# Reshaping a minibinder against a bacterial glutaredoxin domain-containing protein

The target was a glutaredoxin domain-containing protein from bacteria.

Target sequence: MIKLKIYGSKNCKVCEKIKKSLENLKRKDVEYKEIENLSKEDLKELKEILKEKKEAELPLVVEGDQVCELITSEDVILAKCGNKIRVIYEKDYNEAIEVLRFFLK

Starting binder sequence: NSGEYEGMSPEELLESVLRQLRAPSSGHFTRNQRRQLAFIRRVVADPRSSRRDIQLARSFARGLLDQSDSPEVEELLQLLEAAAAEADAAA

Folding the sequences together gives this model.
Amino acid sequence: MIKLKIYGSKNCKVCEKIKKSLENLKRKDVEYKEIENLSKEDLKELKEILKEKKEAELPLVVEGDQVCELITSEDVILAKCGNKIRVIYEKDYNEAIEVLRFFLK
Amino acid sequence: NSGEYEGMSPEELLESVLRQLRAPSSGHFTRNQRRQLAFIRRVVADPRSSRRDIQLARSFARGLLDQSDSPEVEELLQLLEAAAAEADAAA
């Protein structure tokens, strides 16, 4: 099963919000990785993912080798990986539906 | 390009990664964030906006402020909070 990996940093407000949200959910299909704590091997892997990009934004969401687009609202976090949208976090199902409808149009 | 990082120390790799990855700032909204901001502006400007649209606009505005200090978005959120209170009182 391909995991979503979310790379965050200590100096990133939205990254910290995502980290806390995921700690409460205990999902096995999503992994949060703090860049400041990565091993050299993990850093090399991340550089490989980023080699075709001059800059990318935090938080960085990855599925395999694919960089996903992050979509956020107050209580909803989605990842769009190609044509597939994954719900990373939702506090309110109705809000998640409204956010999805907005970005799918 | 990718081969150049193999000789780097862990500290050099970390600095290189952090330089390439940047946190969102108030001056650099993504395409999706700009769509959200445009929607927020339309909801604030239209007094006929539904409760549903007001609630979604508030959620977007608060999400944008989680990652940036935007005076425009803060002002828009204050207007949305007032609109939401008005809509709740009428319900």

All structures and changes in binding were computed, not measured.

## Helix 2 and the target's F102 and F103

The first trial altered the binder by R31P/N32S in helix 2. R31 had no stable partner, while N32 hydrogen-bonded to target E69 and lay against F103. The predicted grip tightened, and this design became the baseline. P31 only grazed the target, but S32 bonded to E69 through both backbone and side chain and met I71 as well as F103. Binder G63 and Q67 gained hydrogen bonds to target T72. Proline may have steadied the helix start, or serine allowed a closer approach.

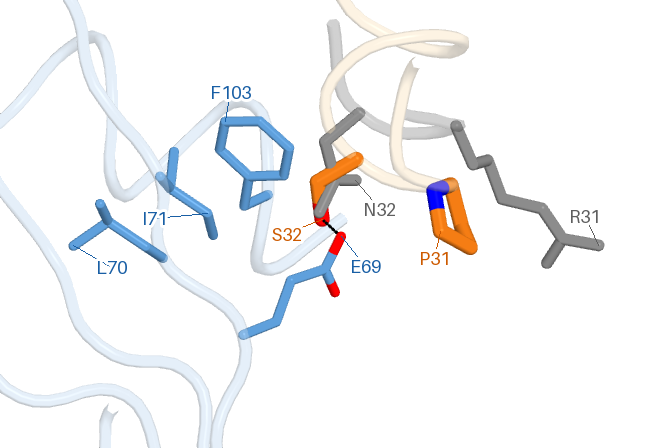
R31P/N32S beside target E69, I71 and F103, with old side chains gray, new ones orange and target residues blue. In every panel, a dashed line is a polar contact in that particular model; the text follows the consensus of the predictions, so the two can differ.

The next trial made S32Y/R35A. S32 held target E69, and R35 touched target F102 and bonded to its backbone. The pair sharply lowered predicted affinity. Y32 reached target K80 but lost the bonds to E69, A35 kept only a nonpolar contact with F102, and binder G63 let go of T72. Tyrosine may have been too bulky for a close fit.

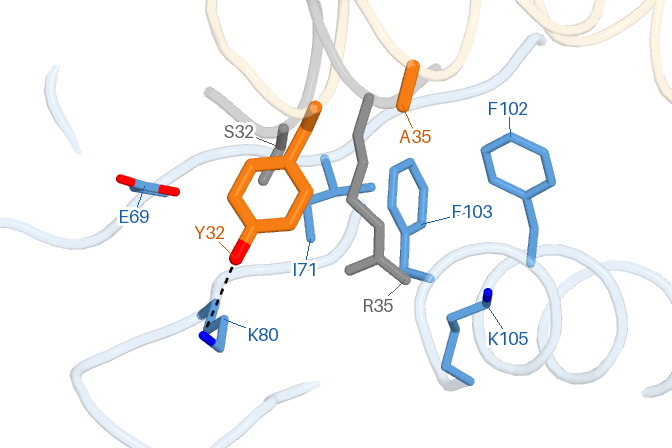
S32Y/R35A beside target E69, K80, F102 and F103.

S32R/F60Y replaced the same serine along with F60 of helix 3, which rested against target S73, V99 and F102. The predicted outcome for engagement was a large loss. No reliable arrangement of the complex emerged, so contacts could not explain it.

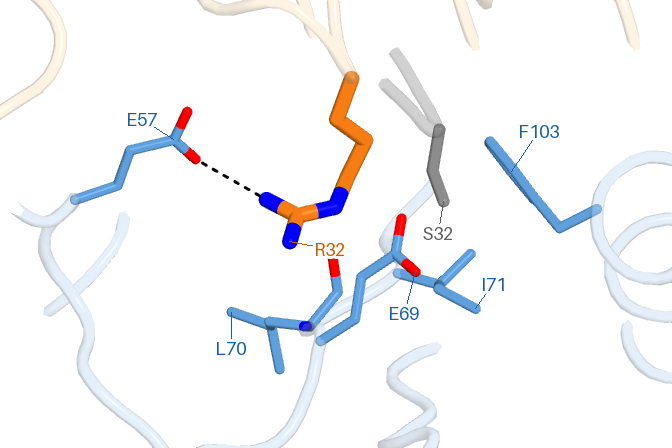
S32R beside target E69, I71 and F103.

R35K/L56Y changed the arginine bonded to target F102 and a helix 3 leucine that brushed target E98 and V99. Predicted affinity was roughly maintained. K35 still touched F102 without the hydrogen bond, and Y56 leaned on E98. That bond seemed dispensable, unless the tyrosine compensated.

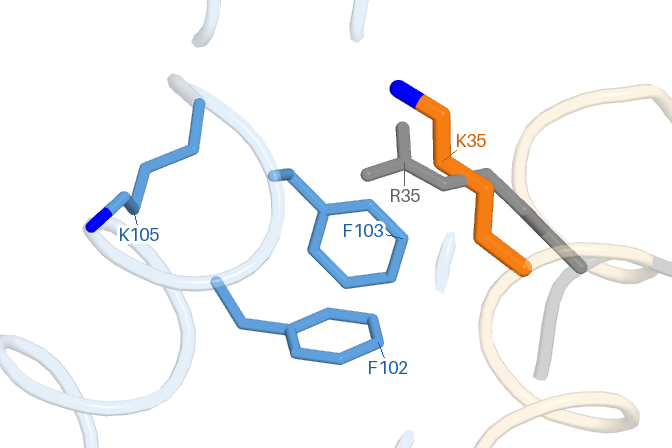
R35K beside target F102, F103 and K105.

## Helix 1 and its flanking loops

V17F/L21I changed a valine touching target L43, L46 and K47, and a leucine nestled among target L50, A56, L58 and L60. According to the prediction, the binder was no better or worse at holding the target. F17 met I35, L46 and L50, while I21 kept only A56 and L58. The ring perhaps covered nonpolar surface that isoleucine gave up.

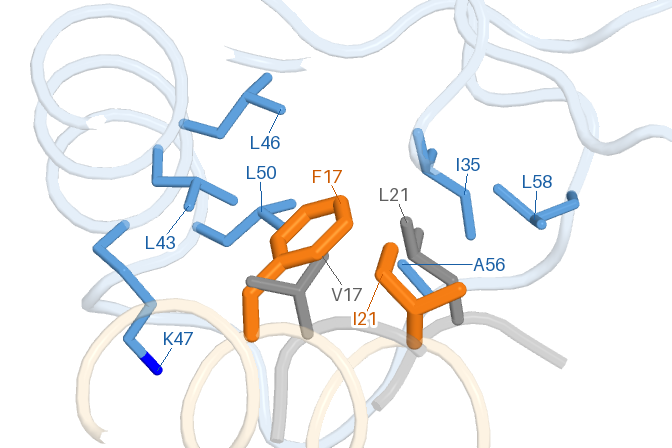
V17F/L21I among target I35, L46, L50, A56 and L58.

E4D/L21R paired a mutation at E4, which had no lasting contact, with a charge in place of that nestled leucine. With these installed, the model gave a roughly equivalent binder. D4 stayed free, R21 only skimmed target A56 and E57, and the binder shifted, losing hydrogen bonds to target K40 and K47. The contacts did not explain this tolerance.

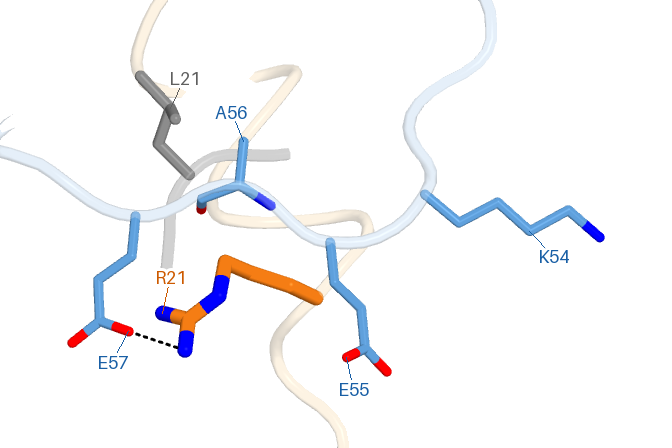
L21R near target A56 and E57, with the old binder laid onto the new pose.

## Helices 2 and 3 along the target's E69 to E74

S32N/S59R altered the serine at target E69 and a helix 3 serine that hydrogen-bonded to target S73, E74 and E95. The modelled grip loosened greatly. N32 lacked the backbone bond to E69, and although R59 formed salt bridges with target D75 and E95, binder G63 lost its bond to T72. The long arginine may have pushed helix 3 off this strand despite the matching charges.

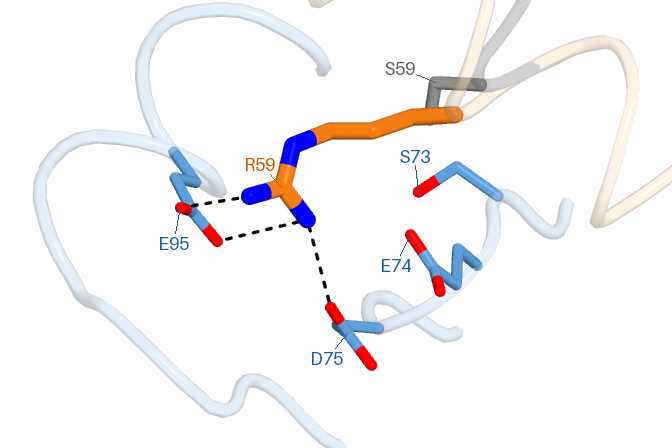
S59R beside target S73, E74, D75 and E95.

S32N/D66M repeated the asparagine and removed a salt bridge from binder D66 to target K17. This left predicted affinity about unchanged. N32 still bonded to E69, and M66 lay against target K17 and T72. The result pointed toward S59R as the likelier cause of the previous loss, and suggested that serine was not essential at position 32.

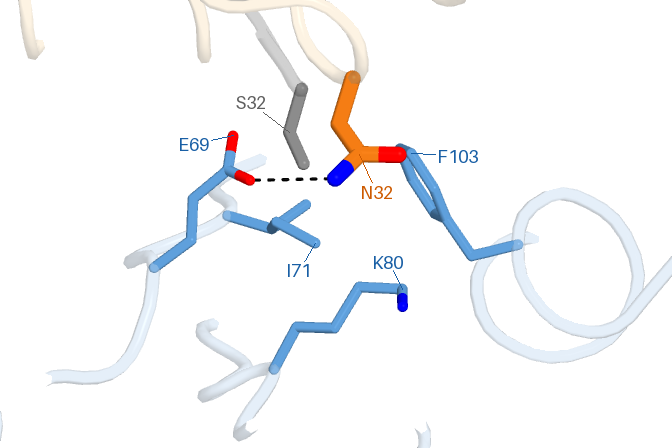
S32N beside target E69, I71 and F103.

T30D/F60L changed a loop threonine at the edge of target E69 and the phenylalanine on target V99 and F102. The computed outcome was a large loss of engagement, with no dependable structure to inspect. Both trials replacing F60 had now ended this way, hinting that its ring mattered, although each carried another mutation.

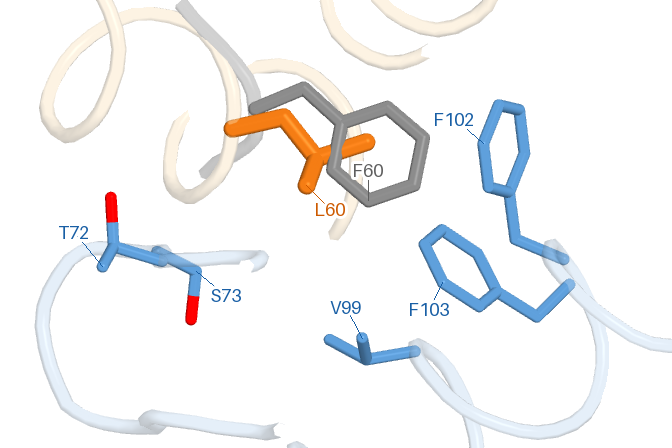
F60L beside target S73, V99, F102 and F103.

Next came R35N/Q67E, at residues hydrogen-bonded to target F102 and T72, respectively. Predicted affinity worsened. N35 touched F102 without bonding to it, E67 kept the T72 bond and met target V14, and binder G63 lost its own bond to T72. Either the shortened side chain or the new charge could have been responsible.

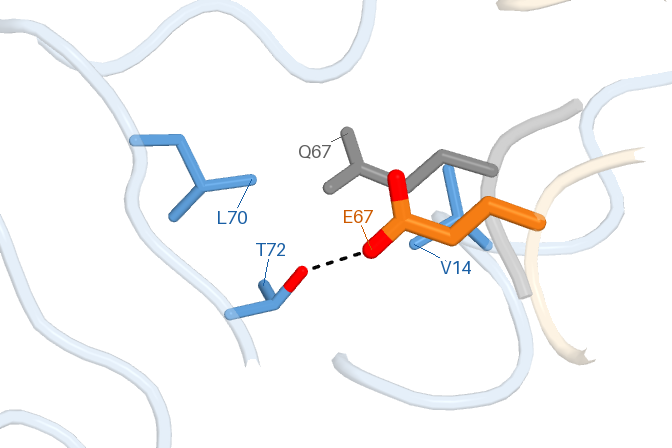
Q67E beside target V14, L70 and T72.

L56M/Q67E again replaced the glutamine on target T72, now with the leucine that lightly touched target E98 and V99. The prediction made this binder worse at holding the target. Yet M56 settled against E98 and F102, and E67 retained T72 and added V14. Glutamate was common to both losses, so the cost of partly burying a charge was a plausible cause.

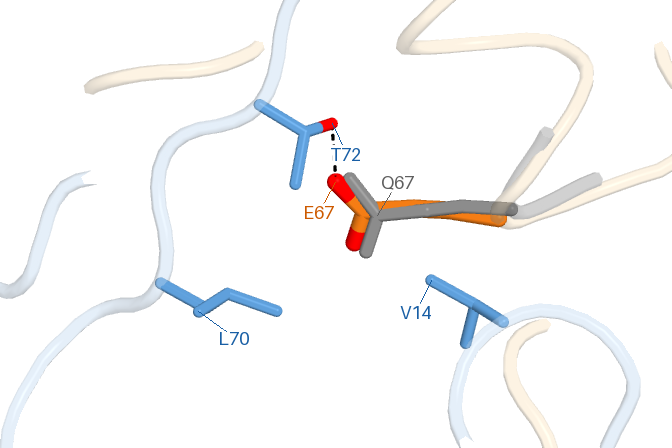
Q67E with target V14, L70 and T72 around it.

F39V/R62Q shrank a helix 2 residue touching target F102 and neutralized a helix 3 arginine paired with target E74. With these installed, the binder was predicted to be inferior. Both new residues still touched their partners, but the salt bridge was gone. Lost charge attraction, less nonpolar coverage or both probably contributed.

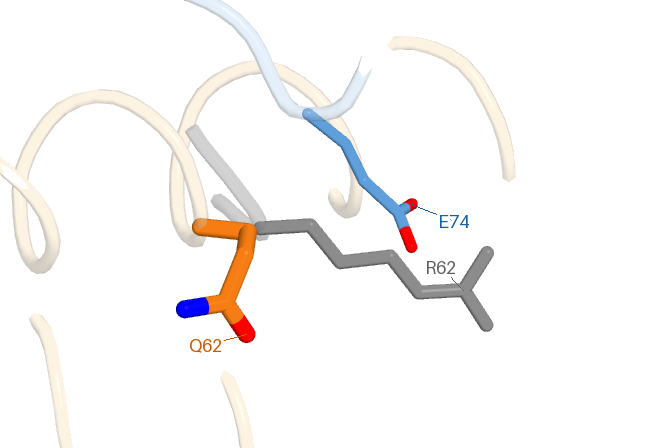
R62Q beside target E74.

A23E/S59A altered a loop alanine that grazed target L58 and the serine bonded to target S73, E74 and E95. The predicted grip stayed much as it was. E23 made only glancing contacts, while A59 kept the backbone-to-backbone bond with E74 and touched E95. Small size thus seemed more important at position 59 than a hydroxyl. Binder G63 lost its T72 bond here too, so that loss alone did not account for earlier declines.

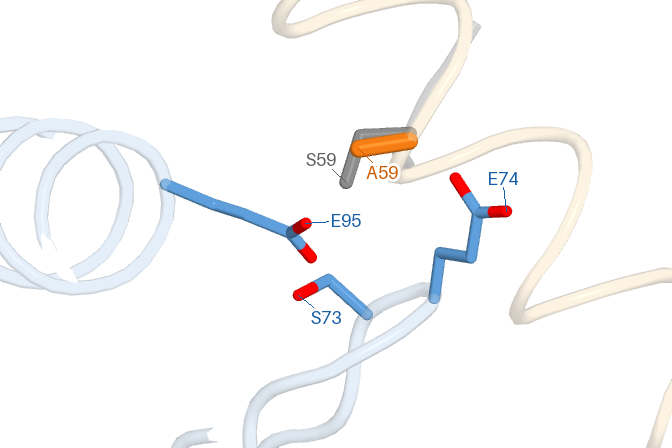
S59A beside target S73, E74 and E95.

## Helix 1 and the loop after it

R22K/A23E combined the same glutamate with a change to R22, which formed a salt bridge with target E55 and backbone bonds with A56 and L58. This kept computed affinity about level. K22 lost the salt bridge but preserved the backbone bonds, and E23 touched target C12. The backbone pairing may have mattered more than the salt bridge.

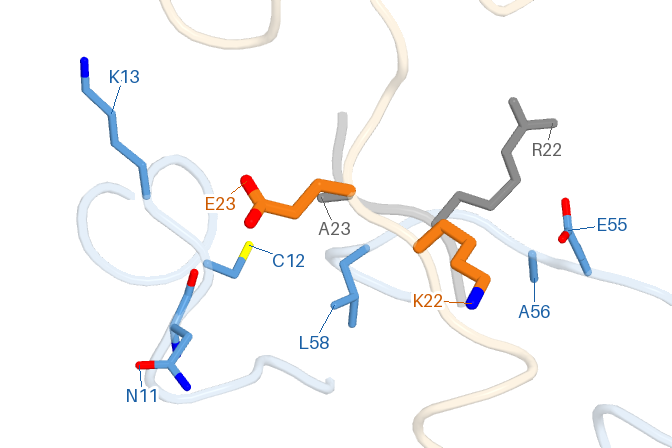
R22K/A23E near target C12, E55, A56 and L58.

L14Y/V17D replaced a leucine touching target I35, E36 and L43, and the valine on target L43, L46 and K47. The predicted outcome for engagement was a loss. Y14 retained only I35, D17 traded nonpolar contacts for a salt bridge with K47, and binder M8 and S16 lost hydrogen bonds. The ion pair probably could not repay placing aspartate on a hydrophobic surface, where phenylalanine had been tolerated.

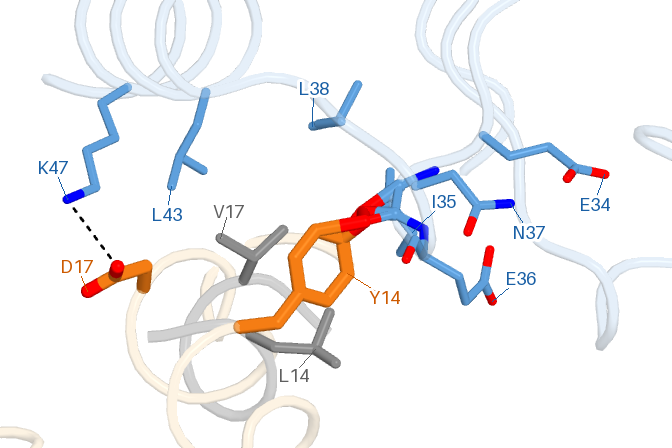
L14Y/V17D near target I35, L43 and K47, with the old binder laid onto the new pose.

L14K/Q20N changed that leucine again, along with a glutamine hydrogen-bonded to target K47 and the backbone of L50, K53 and A56. Predicted affinity was about maintained. K14 touched L43 and bonded to the backbone of E36, while N20 hardly reached the target. Lysine's long carbon chain may have stood in for leucine, but the contacts left unclear why losing the glutamine's bonds cost so little.

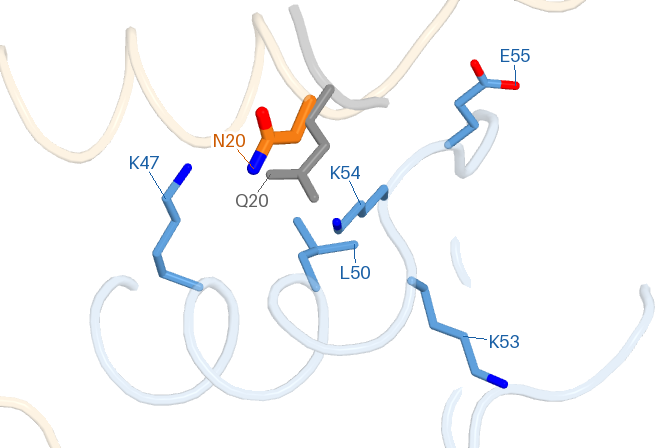
Q20N near target K47, L50 and K53.

## Helix 3 near the target's V14 and K17

D66W/Q67M replaced the aspartate paired with target K17 and the glutamine bonded to target T72. According to the prediction, the binder became better at holding the target, and this design became the baseline. W66 spread across target V14, K17, I18, T72 and I77, with a backbone hydrogen bond to K17, while M67 met V14, L70 and T72. Burying this largely nonpolar patch probably outweighed the lost polar bonds, though neither mutation was tested alone.

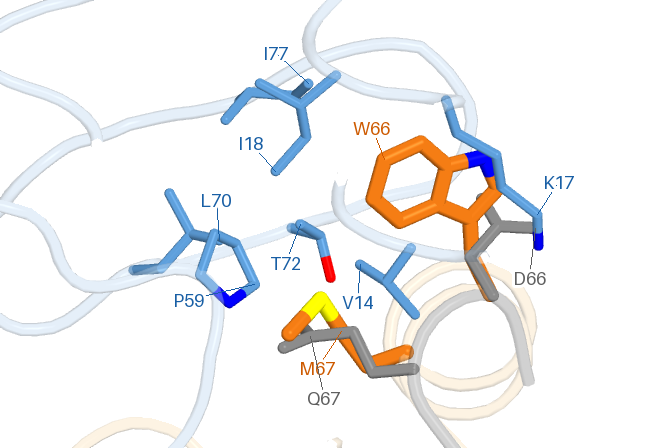
D66W/Q67M among target V14, K17, I18, L70, T72 and I77.

## Around the target's K47 and T72

Q20M/Q36Y removed the glutamine bonded around target K47 and a helix 2 glutamine that bonded to the backbone of target T72 and touched F103. With these installed, the binder was predicted to be far inferior to the new baseline. M20 lay against target K47, L50 and K51, and Y36 against I71, F102 and F103, neither making hydrogen bonds. Since Q20N had shed its bonds with little effect, suspicion fell more on Q36Y.

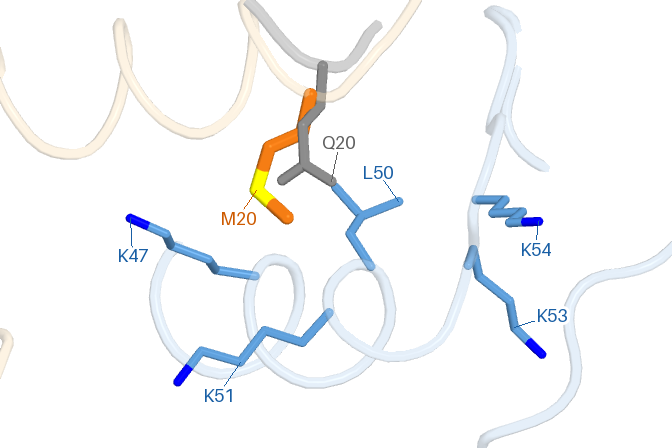
Q20M beside target K47, L50 and K51.

Y5L/G63Q altered a loop tyrosine resting on target K44 and K47, and the glycine whose backbone bonded to target T72. The predicted grip loosened greatly. L5 kept the same partners. Q63 pressed against T72 and S73, replacing the backbone bond with a side-chain one, while binder R62 and M67 lost packing with target E74 and L70, respectively. A side chain here probably wedged helix 3 away.

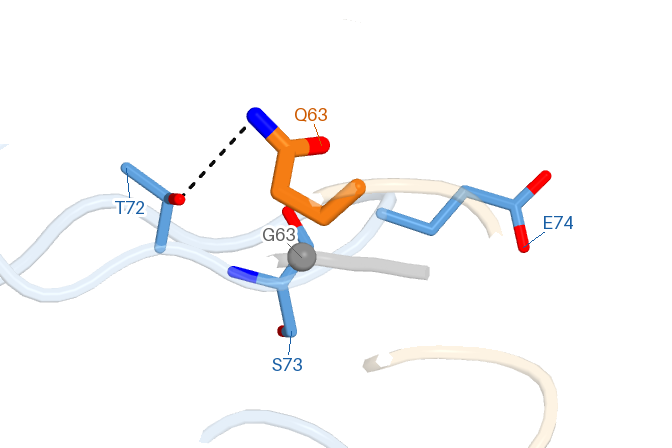
G63Q beside target T72, S73 and E74.

## The whole interface

The best design carried R31P/N32S/D66W/Q67M and was predicted to bind far better than the starting binder, with a confidently modelled interface.

Final binder sequence: NSGEYEGMSPEELLESVLRQLRAPSSGHFTPSQRRQLAFIRRVVADPRSSRRDIQLARSFARGLLWMSDSPEVEELLQLLEAAAAEADAAA

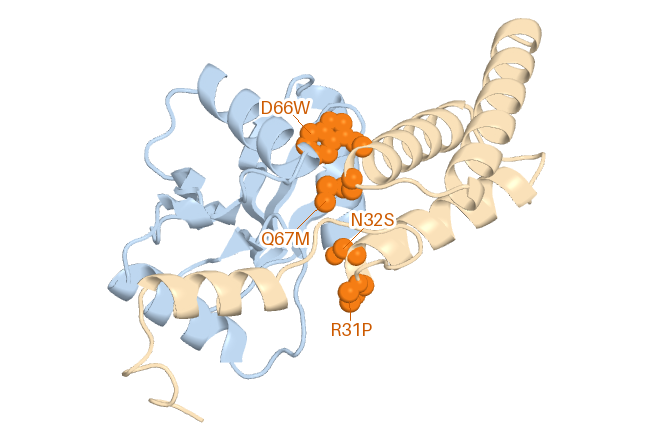
The final complex, with the target pale blue, the binder pale orange and side chains that differ from the start as orange spheres.

The predictions favored large hydrophobic residues at binder positions 66 and 67, covering target V14, I18, L70 and I77, and proline with serine at 31 and 32, beside target E69. They also favored keeping a small residue at 59, glycine at 63 and glutamine at 36 along the target's T72 strand. Elsewhere, the preferred designs retained phenylalanines at 39 and 60 against target F102, arginine at 62 opposite target E74, and a nonpolar residue at 17. Binder positions 21 to 23 were more forgiving.

The predictions disfavored designs with bulk at 32, 36, 59 or 63, negative charge at 17 or 67, or a replacement for F60. Because mutations came in pairs, these single-position preferences remained inferences. Overall, the models favored a close backbone fit and covered nonpolar surface over added salt bridges.